Side-chain swaps in a nanobody against a sugar transporter subunit

A methionine sits on a helix of the target, subunit IIA of a bacterial PTS lactose/cellobiose transporter, with a nanobody's aromatic side chains gathered around it. All structures and binding outcomes here are computed, with no experimental support.

Target sequence: MNSPEYLEAIMGLIMYGGEAKGFASQAIRAAKEGRIDEAEQLLQDATASLNIAHKSQTQLLAKEASGESVELSLLMVHGQDHLMNALTFIDLAKEFVDLYKQIG

Starting nanobody: DVQLVESGGGLVQPGGSLRLSCAASGFDLDDYAMGWFRQAPGKEREFIGAIFWLSGKPYYAVSEKGRFTISRDNSKNTLYLQMNSLRPEDTAVYYCAARSIFGDSWIEEDIDYWGQGTLVTVSS

Predicted complex (target, then binder):
Amino acid sequence: MNSPEYLEAIMGLIMYGGEAKGFASQAIRAAKEGRIDEAEQLLQDATASLNIAHKSQTQLLAKEASGESVELSLLMVHGQDHLMNALTFIDLAKEFVDLYKQIG
Amino acid sequence: DVQLVESGGGLVQPGGSLRLSCAASGFDLDDYAMGWFRQAPGKEREFIGAIFWLSGKPYYAVSEKGRFTISRDNSKNTLYLQMNSLRPEDTAVYYCAARSIFGDSWIEEDIDYWGQGTLVTVSS
Repeated sequence: MNSPEYLEAIMGLIMYGGEAKGFASQAIRAAKEGRIDEAEQLLQDATASLNIAHKSQTQLLAKEASGESVELSLLMVHGQDHLMNALTFIDLAKEFVDLYKQIG
Repeated sequence: DVQLVESGGGLVQPGGSLRLSCAASGFDLDDYAMGWFRQAPGKEREFIGAIFWLSGKPYYAVSEKGRFTISRDNSKNTLYLQMNSLRPEDTAVYYCAARSIFGDSWIEEDIDYWGQGTLVTVSS
């Protein structure tokens, strides 16, 4: 049975994964409009948010490794999807910022 | 009809405190994360933080320095933002927002519902 702490960790994945994606999206927009220094700062902010999301994932893994029984749920899967999607999106956003930097 | 109605904005001196409220109606809050944004003059809307309604646990933007506290009163369908140690750079229109818990990100385009905003001015 999942504890309230477990739900909070899953929500952290959703929250900070979403924040990371938001920063990465804003970085692409800033670069498209010629603001390359701002875009690079936004990518750093995206990475910072992603690192916080990783801490939530680490907390979940630590609970399971300690022998605590963990039920799989769609919300947990959704939280992991946010983390992986944000990781991929940030990597792509870096490439878009580099592209705008070269063509601008 | 979905409505988010902010209140509590006004003029406050530097170092002061202010509590904003957002009354929500017309939707099932349990399926949503509710949060606060602000927009300083000439700037884009900035995410402050959010609370997943069902859990009641607040989450804050990575840039937040611990001066703001988000809470909610489930019985009143009301979201709060407690702002302490206010500075002139906190002058902004503060917006209540709601996003599905399955939403994609915390950018304006991914927010499902917005309030009208309440002005906070921090000045002597």

Numbering is sequential along each chain, with no antibody scheme, so that methionine is target Met15. Every swap is in the binder. Each design is built from the best design so far and compared with it, and its swaps carry forward only if it ranks higher.

Design 1. Does swapping Tyr59 to Val, Ile101 to Gln and Trp106 to Arg leave binding intact?

Result: No, it impairs predicted binding. Tyr59 in CDR2 covers target Met11, Gly12, Met15 and Tyr16 and hydrogen-bonds to the backbone of Glu8. In CDR3, Trp106 lies against target Met15, Gly18 and Glu19, while Ile101 only grazes the surface. The variant cannot be placed reliably. Losing the rings around Met15 is a plausible cause, though no swap is isolated.

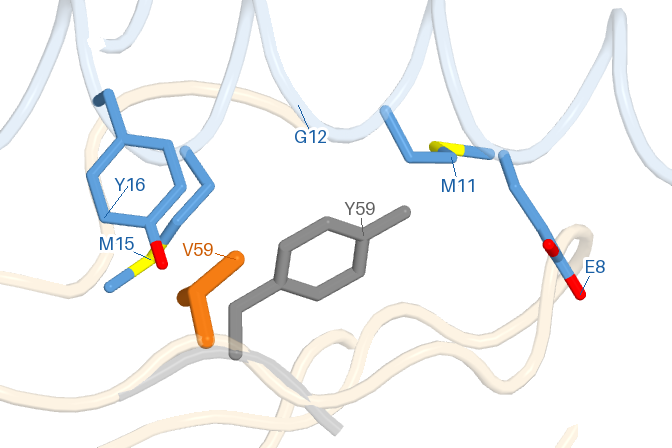
Tyr59 to Val, laid onto the earlier pose near target Glu8, Met15 and Tyr16, with the old side chain gray, the new one orange and target residues blue. Throughout, dashed lines are the polar contacts of just the one model drawn; the text follows the consensus of the predictions, so the two can differ.

Design 2. What would you expect Ser55 to Leu and Phe102 to Trp to do to binding strength?

Result: The prediction is that they strengthen it, and both are kept. In CDR2, Ser55 only brushes target Leu7, whereas leucine rests on Leu7, Glu8 and Met11. In CDR3, Phe102 meets target His78, and the larger tryptophan also reaches Leu74 and Leu75. Elsewhere, binder Val62 gains contact with target Phe23, and binder Trp106 hydrogen-bonds to the target's Met15 backbone. Either swap may help by burying more nonpolar surface.

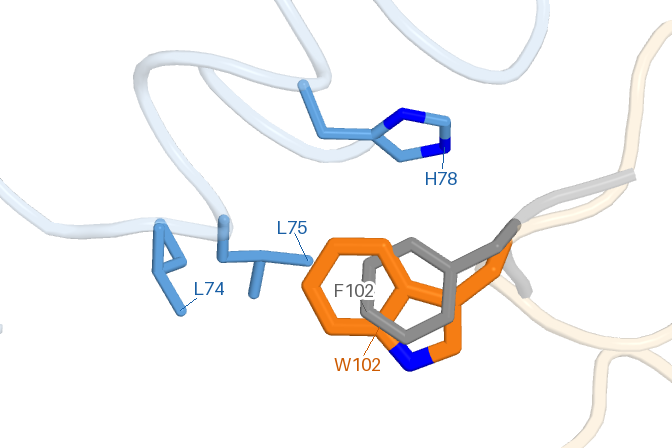
Phe102 to Trp beside target Leu74, Leu75 and His78.

Design 3. Does Phe52 to Leu help or hurt?

Result: It hurts predicted binding badly. Phe52 in CDR2 sits on target Met11, Ile14 and Met15, and with leucine no dependable pose emerges. Leucine is also hydrophobic, so this patch seems to need the breadth of a flat ring, a good partner for methionine.

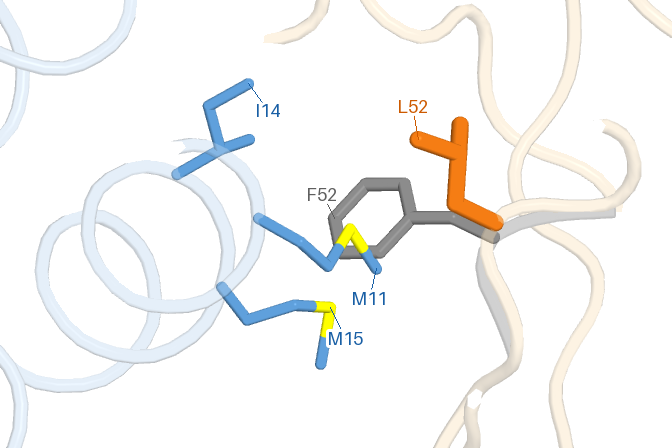
Phe52 to Leu beside target Met11, Ile14 and Met15.

Design 4. Should Tyr59 to Thr be considered a downgrade?

Result: Yes, a large predicted downgrade. The model no longer settles on a pose. Threonine keeps a hydroxyl, but is probably too short to reach the target's Glu8 backbone or cover Met11 and Met15 as tyrosine does.

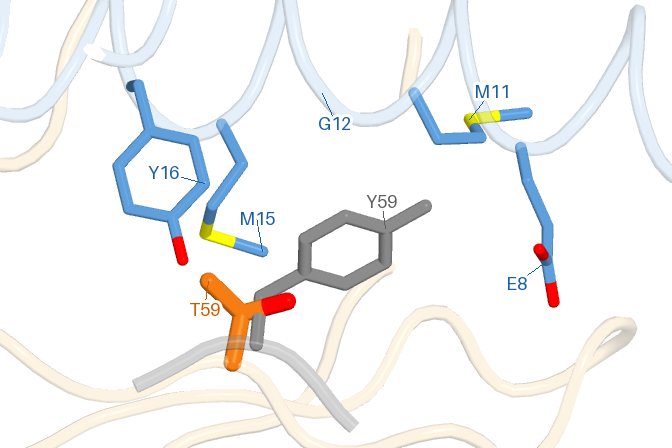
Tyr59 to Thr beside target Glu8, Met11, Met15 and Tyr16.

Design 5. What is the effect of Leu55 to Val, Lys57 to Ile and Gly103 to Ala?

Result: Negative, as computed. Val55 retains only target Met11. Ile57 in CDR2 still touches target Glu8 but cannot form lysine's salt bridge, while Ala103 in CDR3 keeps the backbone hydrogen bond to target His82. Binder Glu109 also loses its salt bridge to target Arg29. Lost charge pairing may matter, but the swaps cannot be judged separately here.

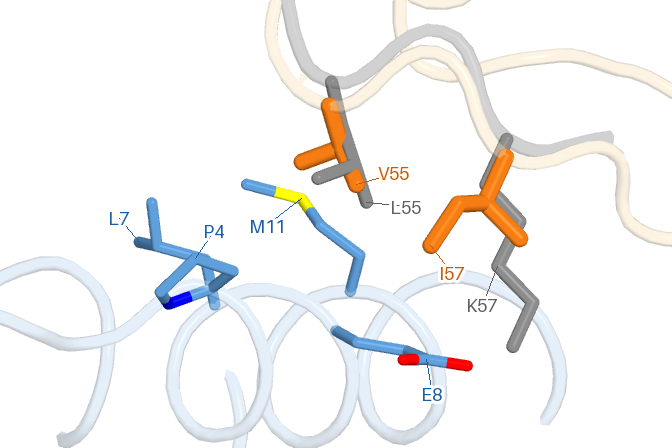
Leu55 to Val and Lys57 to Ile beside target Leu7, Glu8 and Met11.

Design 6. Following Phe52 to Met, Gly103 to Ser and Asp104 to Trp, how does the binder compare with the best design so far?

Result: It is predicted to bind worse. The swaps remove the Phe52 ring, alter the glycine bonded to target His82, and erase the charge that pairs CDR3's Asp104 with target Lys21. Any could contribute, and the new contacts are too uncertain to read.

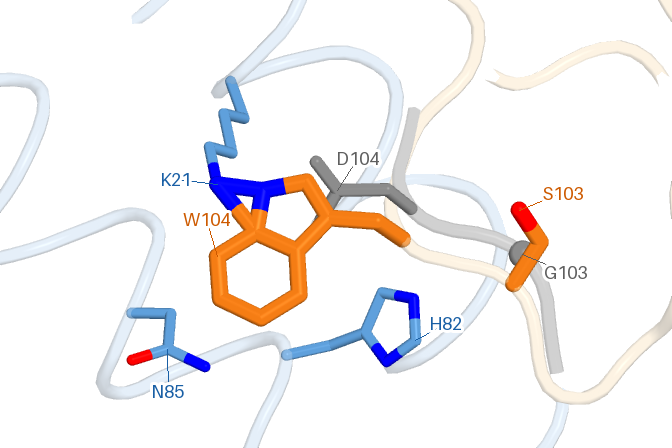
Asp104 to Trp and Gly103 to Ser beside target Lys21, His82 and Asn85.

Design 7. Does binding survive Tyr59 to Arg, Gly103 to Asn and Ser105 to Asp intact?

Result: No, modelled binding is severely impaired. Charges replace both the tyrosine ring over target Met15 and the small CDR3 serine against target Gly18. Burying them could be costly, but without a trustworthy pose, and with Gly103 changed too, the cause stays open.

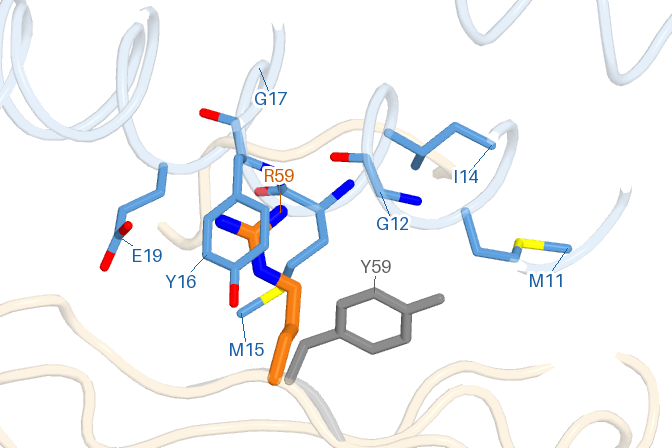
Tyr59 to Arg, laid onto the earlier pose near target Met11, Met15, Tyr16 and Glu19.

Design 8. What, if anything, should Trp102 to His do to binding?

Result: It is expected to weaken it greatly. Tryptophan spans target Leu74, Leu75 and His78, while the histidine variant has no well-defined placement. A smaller, more polar ring probably suits those leucines poorly.

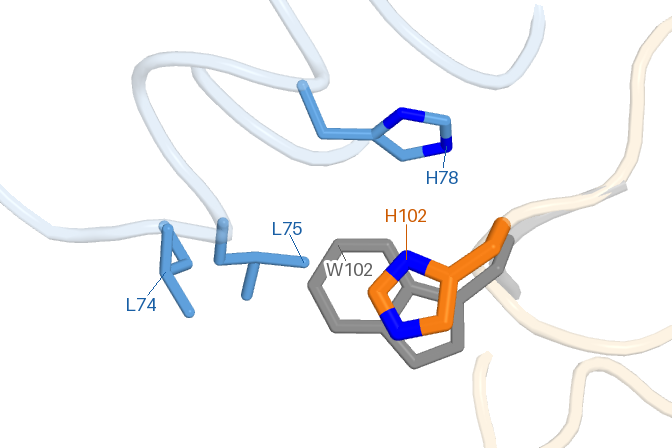
Trp102 to His beside target Leu74, Leu75 and His78.

Design 9. Does Ser105 to Thr help or hurt?

Result: It helps predicted binding and is carried forward. Serine touches target Gly18, whereas threonine lies against Lys21 and Gly22. Its added methyl group plausibly fills the shallow space that glycine leaves on the helix.

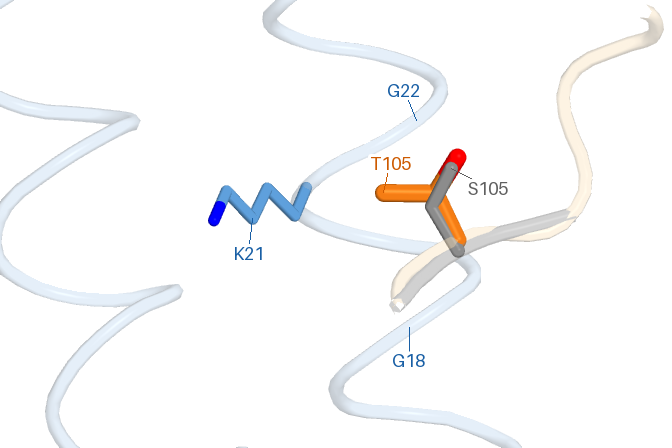
Ser105 to Thr beside target Gly18, Lys21 and Gly22.

Design 10. Is Leu55 to Val alone a downgrade from the best design so far?

Result: No, it is a predicted upgrade, and it stays. Valine holds on to target Leu7 and Met11 but drops leucine's contact with Glu8, which does not explain the gain. The outcome suggests that design 5 suffered from its other swaps, although that design also lacked Thr105.

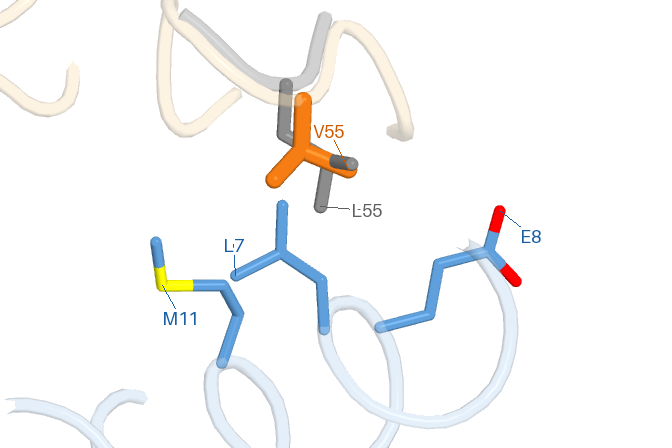
Leu55 to Val beside target Leu7, Glu8 and Met11.

Design 11. How does Phe52 to Asn affect binding?

Result: Negatively, by a wide predicted margin. No credible pose remains. A small polar amide is presumably a poor substitute for the ring on the target's greasy Met11, Ile14 and Met15.

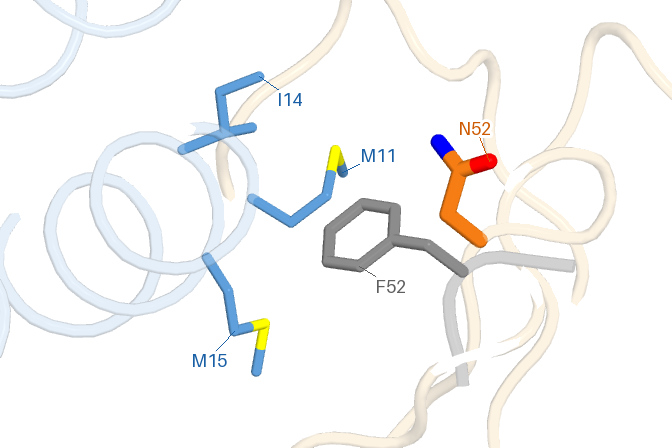
Phe52 to Asn beside target Met11, Ile14 and Met15.

Design 12. After Gly103 to Met, how does the binder compare?

Result: It binds far worse in the model. The backbone hydrogen bond to target His82 persists, and binder Asp104 even adds another, so the contacts do not account for the drop. The loop may need glycine's backbone freedom.

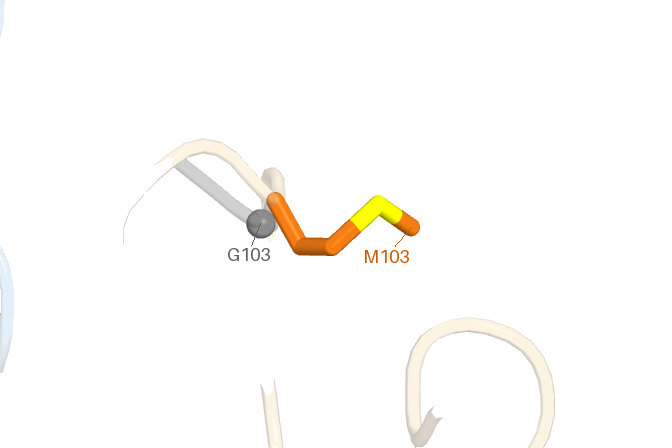
Gly103 to Met, with no target residue close enough to be drawn.

Design 13. Does Arg99 to Gln leave binding intact?

Result: No, predicted binding falls sharply. Arg99 in CDR3 only skims target Ile14, and glutamine makes no lasting contact. Yet binder Thr105 loses target Gly22, and binder Trp106 loses its hydrogen bond to target Met15 and its contact with Glu19. Position 99 may therefore support the loop's shape.

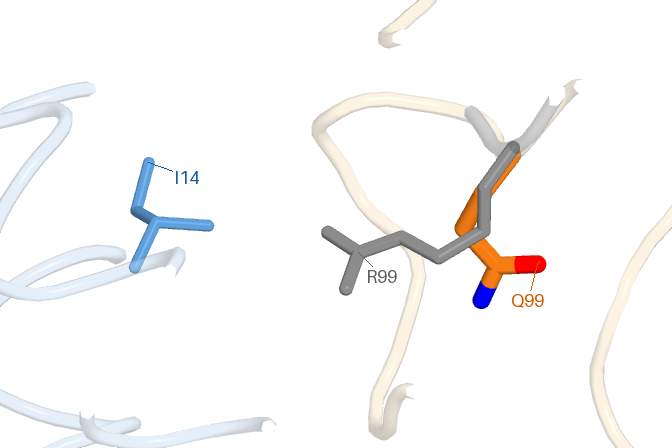
Arg99 to Gln beside target Ile14.

Design 14. What would you expect from Phe52 to Val, Gly103 to Leu and Thr105 to Ala?

Result: Much weaker binding is predicted. The variant's placement is unresolved. It gives up the ring on target Met15 and the glycine by His82, both sensitive to single swaps, and trims the side chain against target Lys21 and Gly22. The share of each is unknown.

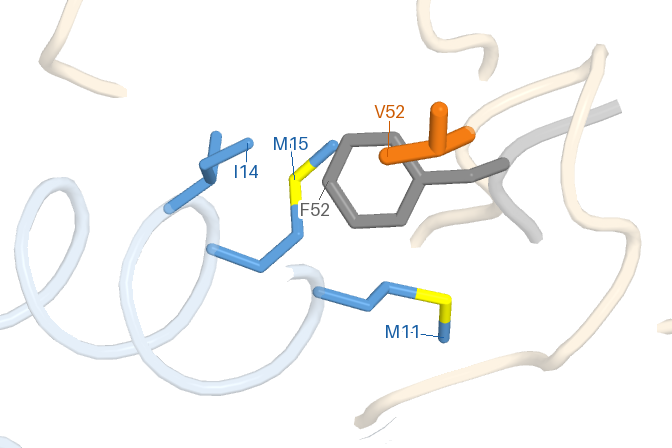
Phe52 to Val beside target Met11, Ile14 and Met15.

Design 15. Do Asp28 to Asn, Arg99 to Lys and Ile107 to Leu help or hurt?

Result: Together they help modelled binding, and all are kept. Position 28 in CDR1 has no stable target contact before or after, Lys99 loses arginine's faint touch on target Ile14, and Leu107 in CDR3 covers target Gly22 and Gln26 as isoleucine does. These contacts leave the gain unexplained. Unlike glutamine, lysine preserves the positive charge at 99, which may be why it is tolerated.

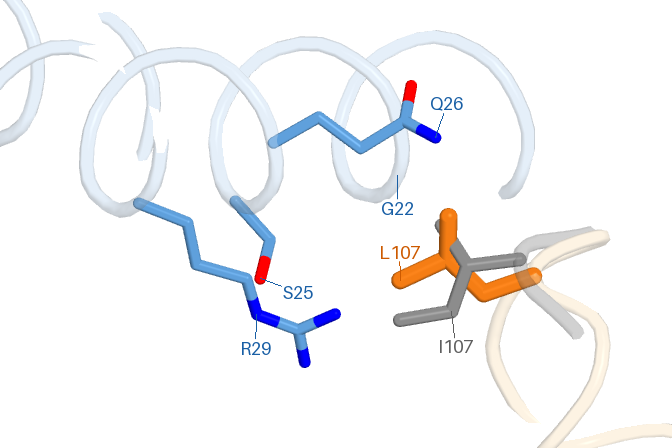
Ile107 to Leu beside target Gly22, Ser25, Gln26 and Arg29.

Design 16. Should Phe52 to Val with Trp102 to Tyr count as a downgrade?

Result: Yes, a steep one by prediction. Val52 keeps target Met11 and Met15 but misses Ile14, and Tyr102 keeps target Leu75 and His78 but misses Leu74. Binder Ala33 now touches target Met15, while binder Phe47 loses it. Both smaller side chains seem to underfill their patches, though their effects are not separated.

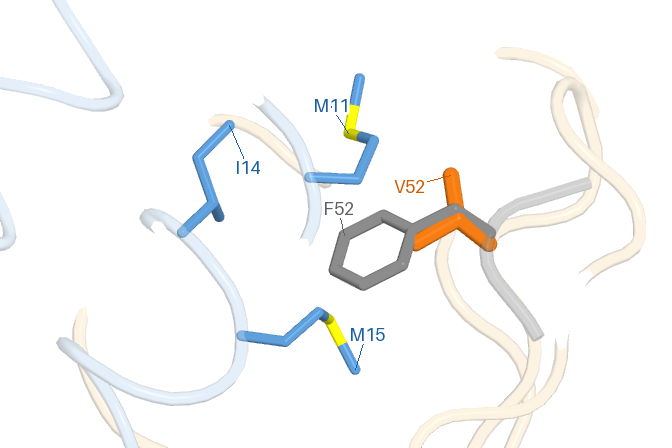
Phe52 to Val with target Met11, Ile14 and Met15.

Design 17. What is the effect of Thr105 to Tyr?

Result: Negative, and strongly so in the prediction. Tyrosine keeps target Lys21 but loses Gly22, and neighbouring binder Trp106 gives up its hydrogen bond to target Met15 and its contact with Glu19. The ring is probably too bulky for a spot that accepts serine and threonine.

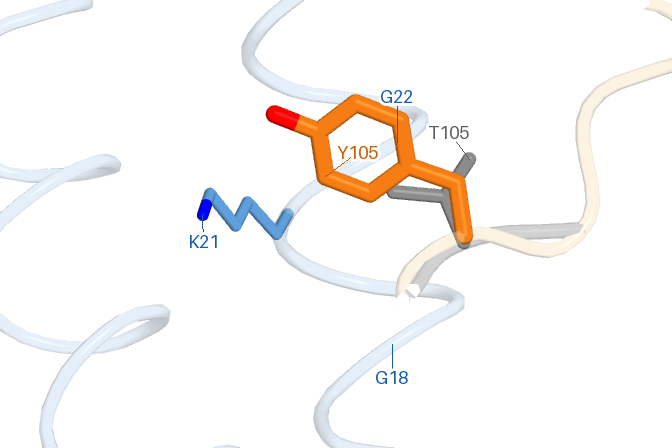
Thr105 to Tyr beside target Gly18, Lys21 and Gly22.

The best overall is design 15, which has a confidently modelled interface and is predicted to bind far better than the start. It differs from the start by Asn28, Val55, Lys99, Trp102, Thr105 and Leu107.

Final sequence: DVQLVESGGGLVQPGGSLRLSCAASGFNLDDYAMGWFRQAPGKEREFIGAIFWLVGKPYYAVSEKGRFTISRDNSKNTLYLQMNSLRPEDTAVYYCAAKSIWGDTWLEEDIDYWGQGTLVTVSS

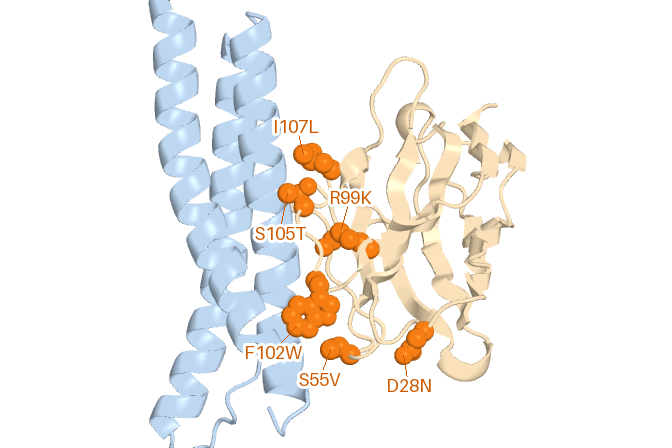
The final complex, with the target pale blue, the binder pale orange and side chains that differ from the start as orange spheres.

Against this target, the predictions favor an aromatic core, with binder Phe47, Phe52, Tyr59 and Trp106 around target Met15, and binder Trp102 over target Leu74, Leu75 and His78. Single swaps support this most directly at 52, 59 and 102. Around the core they favor a compact hydrophobic residue at 55, glycine at 103, threonine at 105 and a positive residue at 99. The best design also keeps an aliphatic side chain at 107 and salt bridges from binder Lys57, Asp104 and Glu109 to target Glu8, Lys21 and Arg29, respectively. The predictions argue against replacing the core rings with smaller or more polar groups, adding a side chain at 103, placing a bulky ring at 105, or putting neutral glutamine at 99.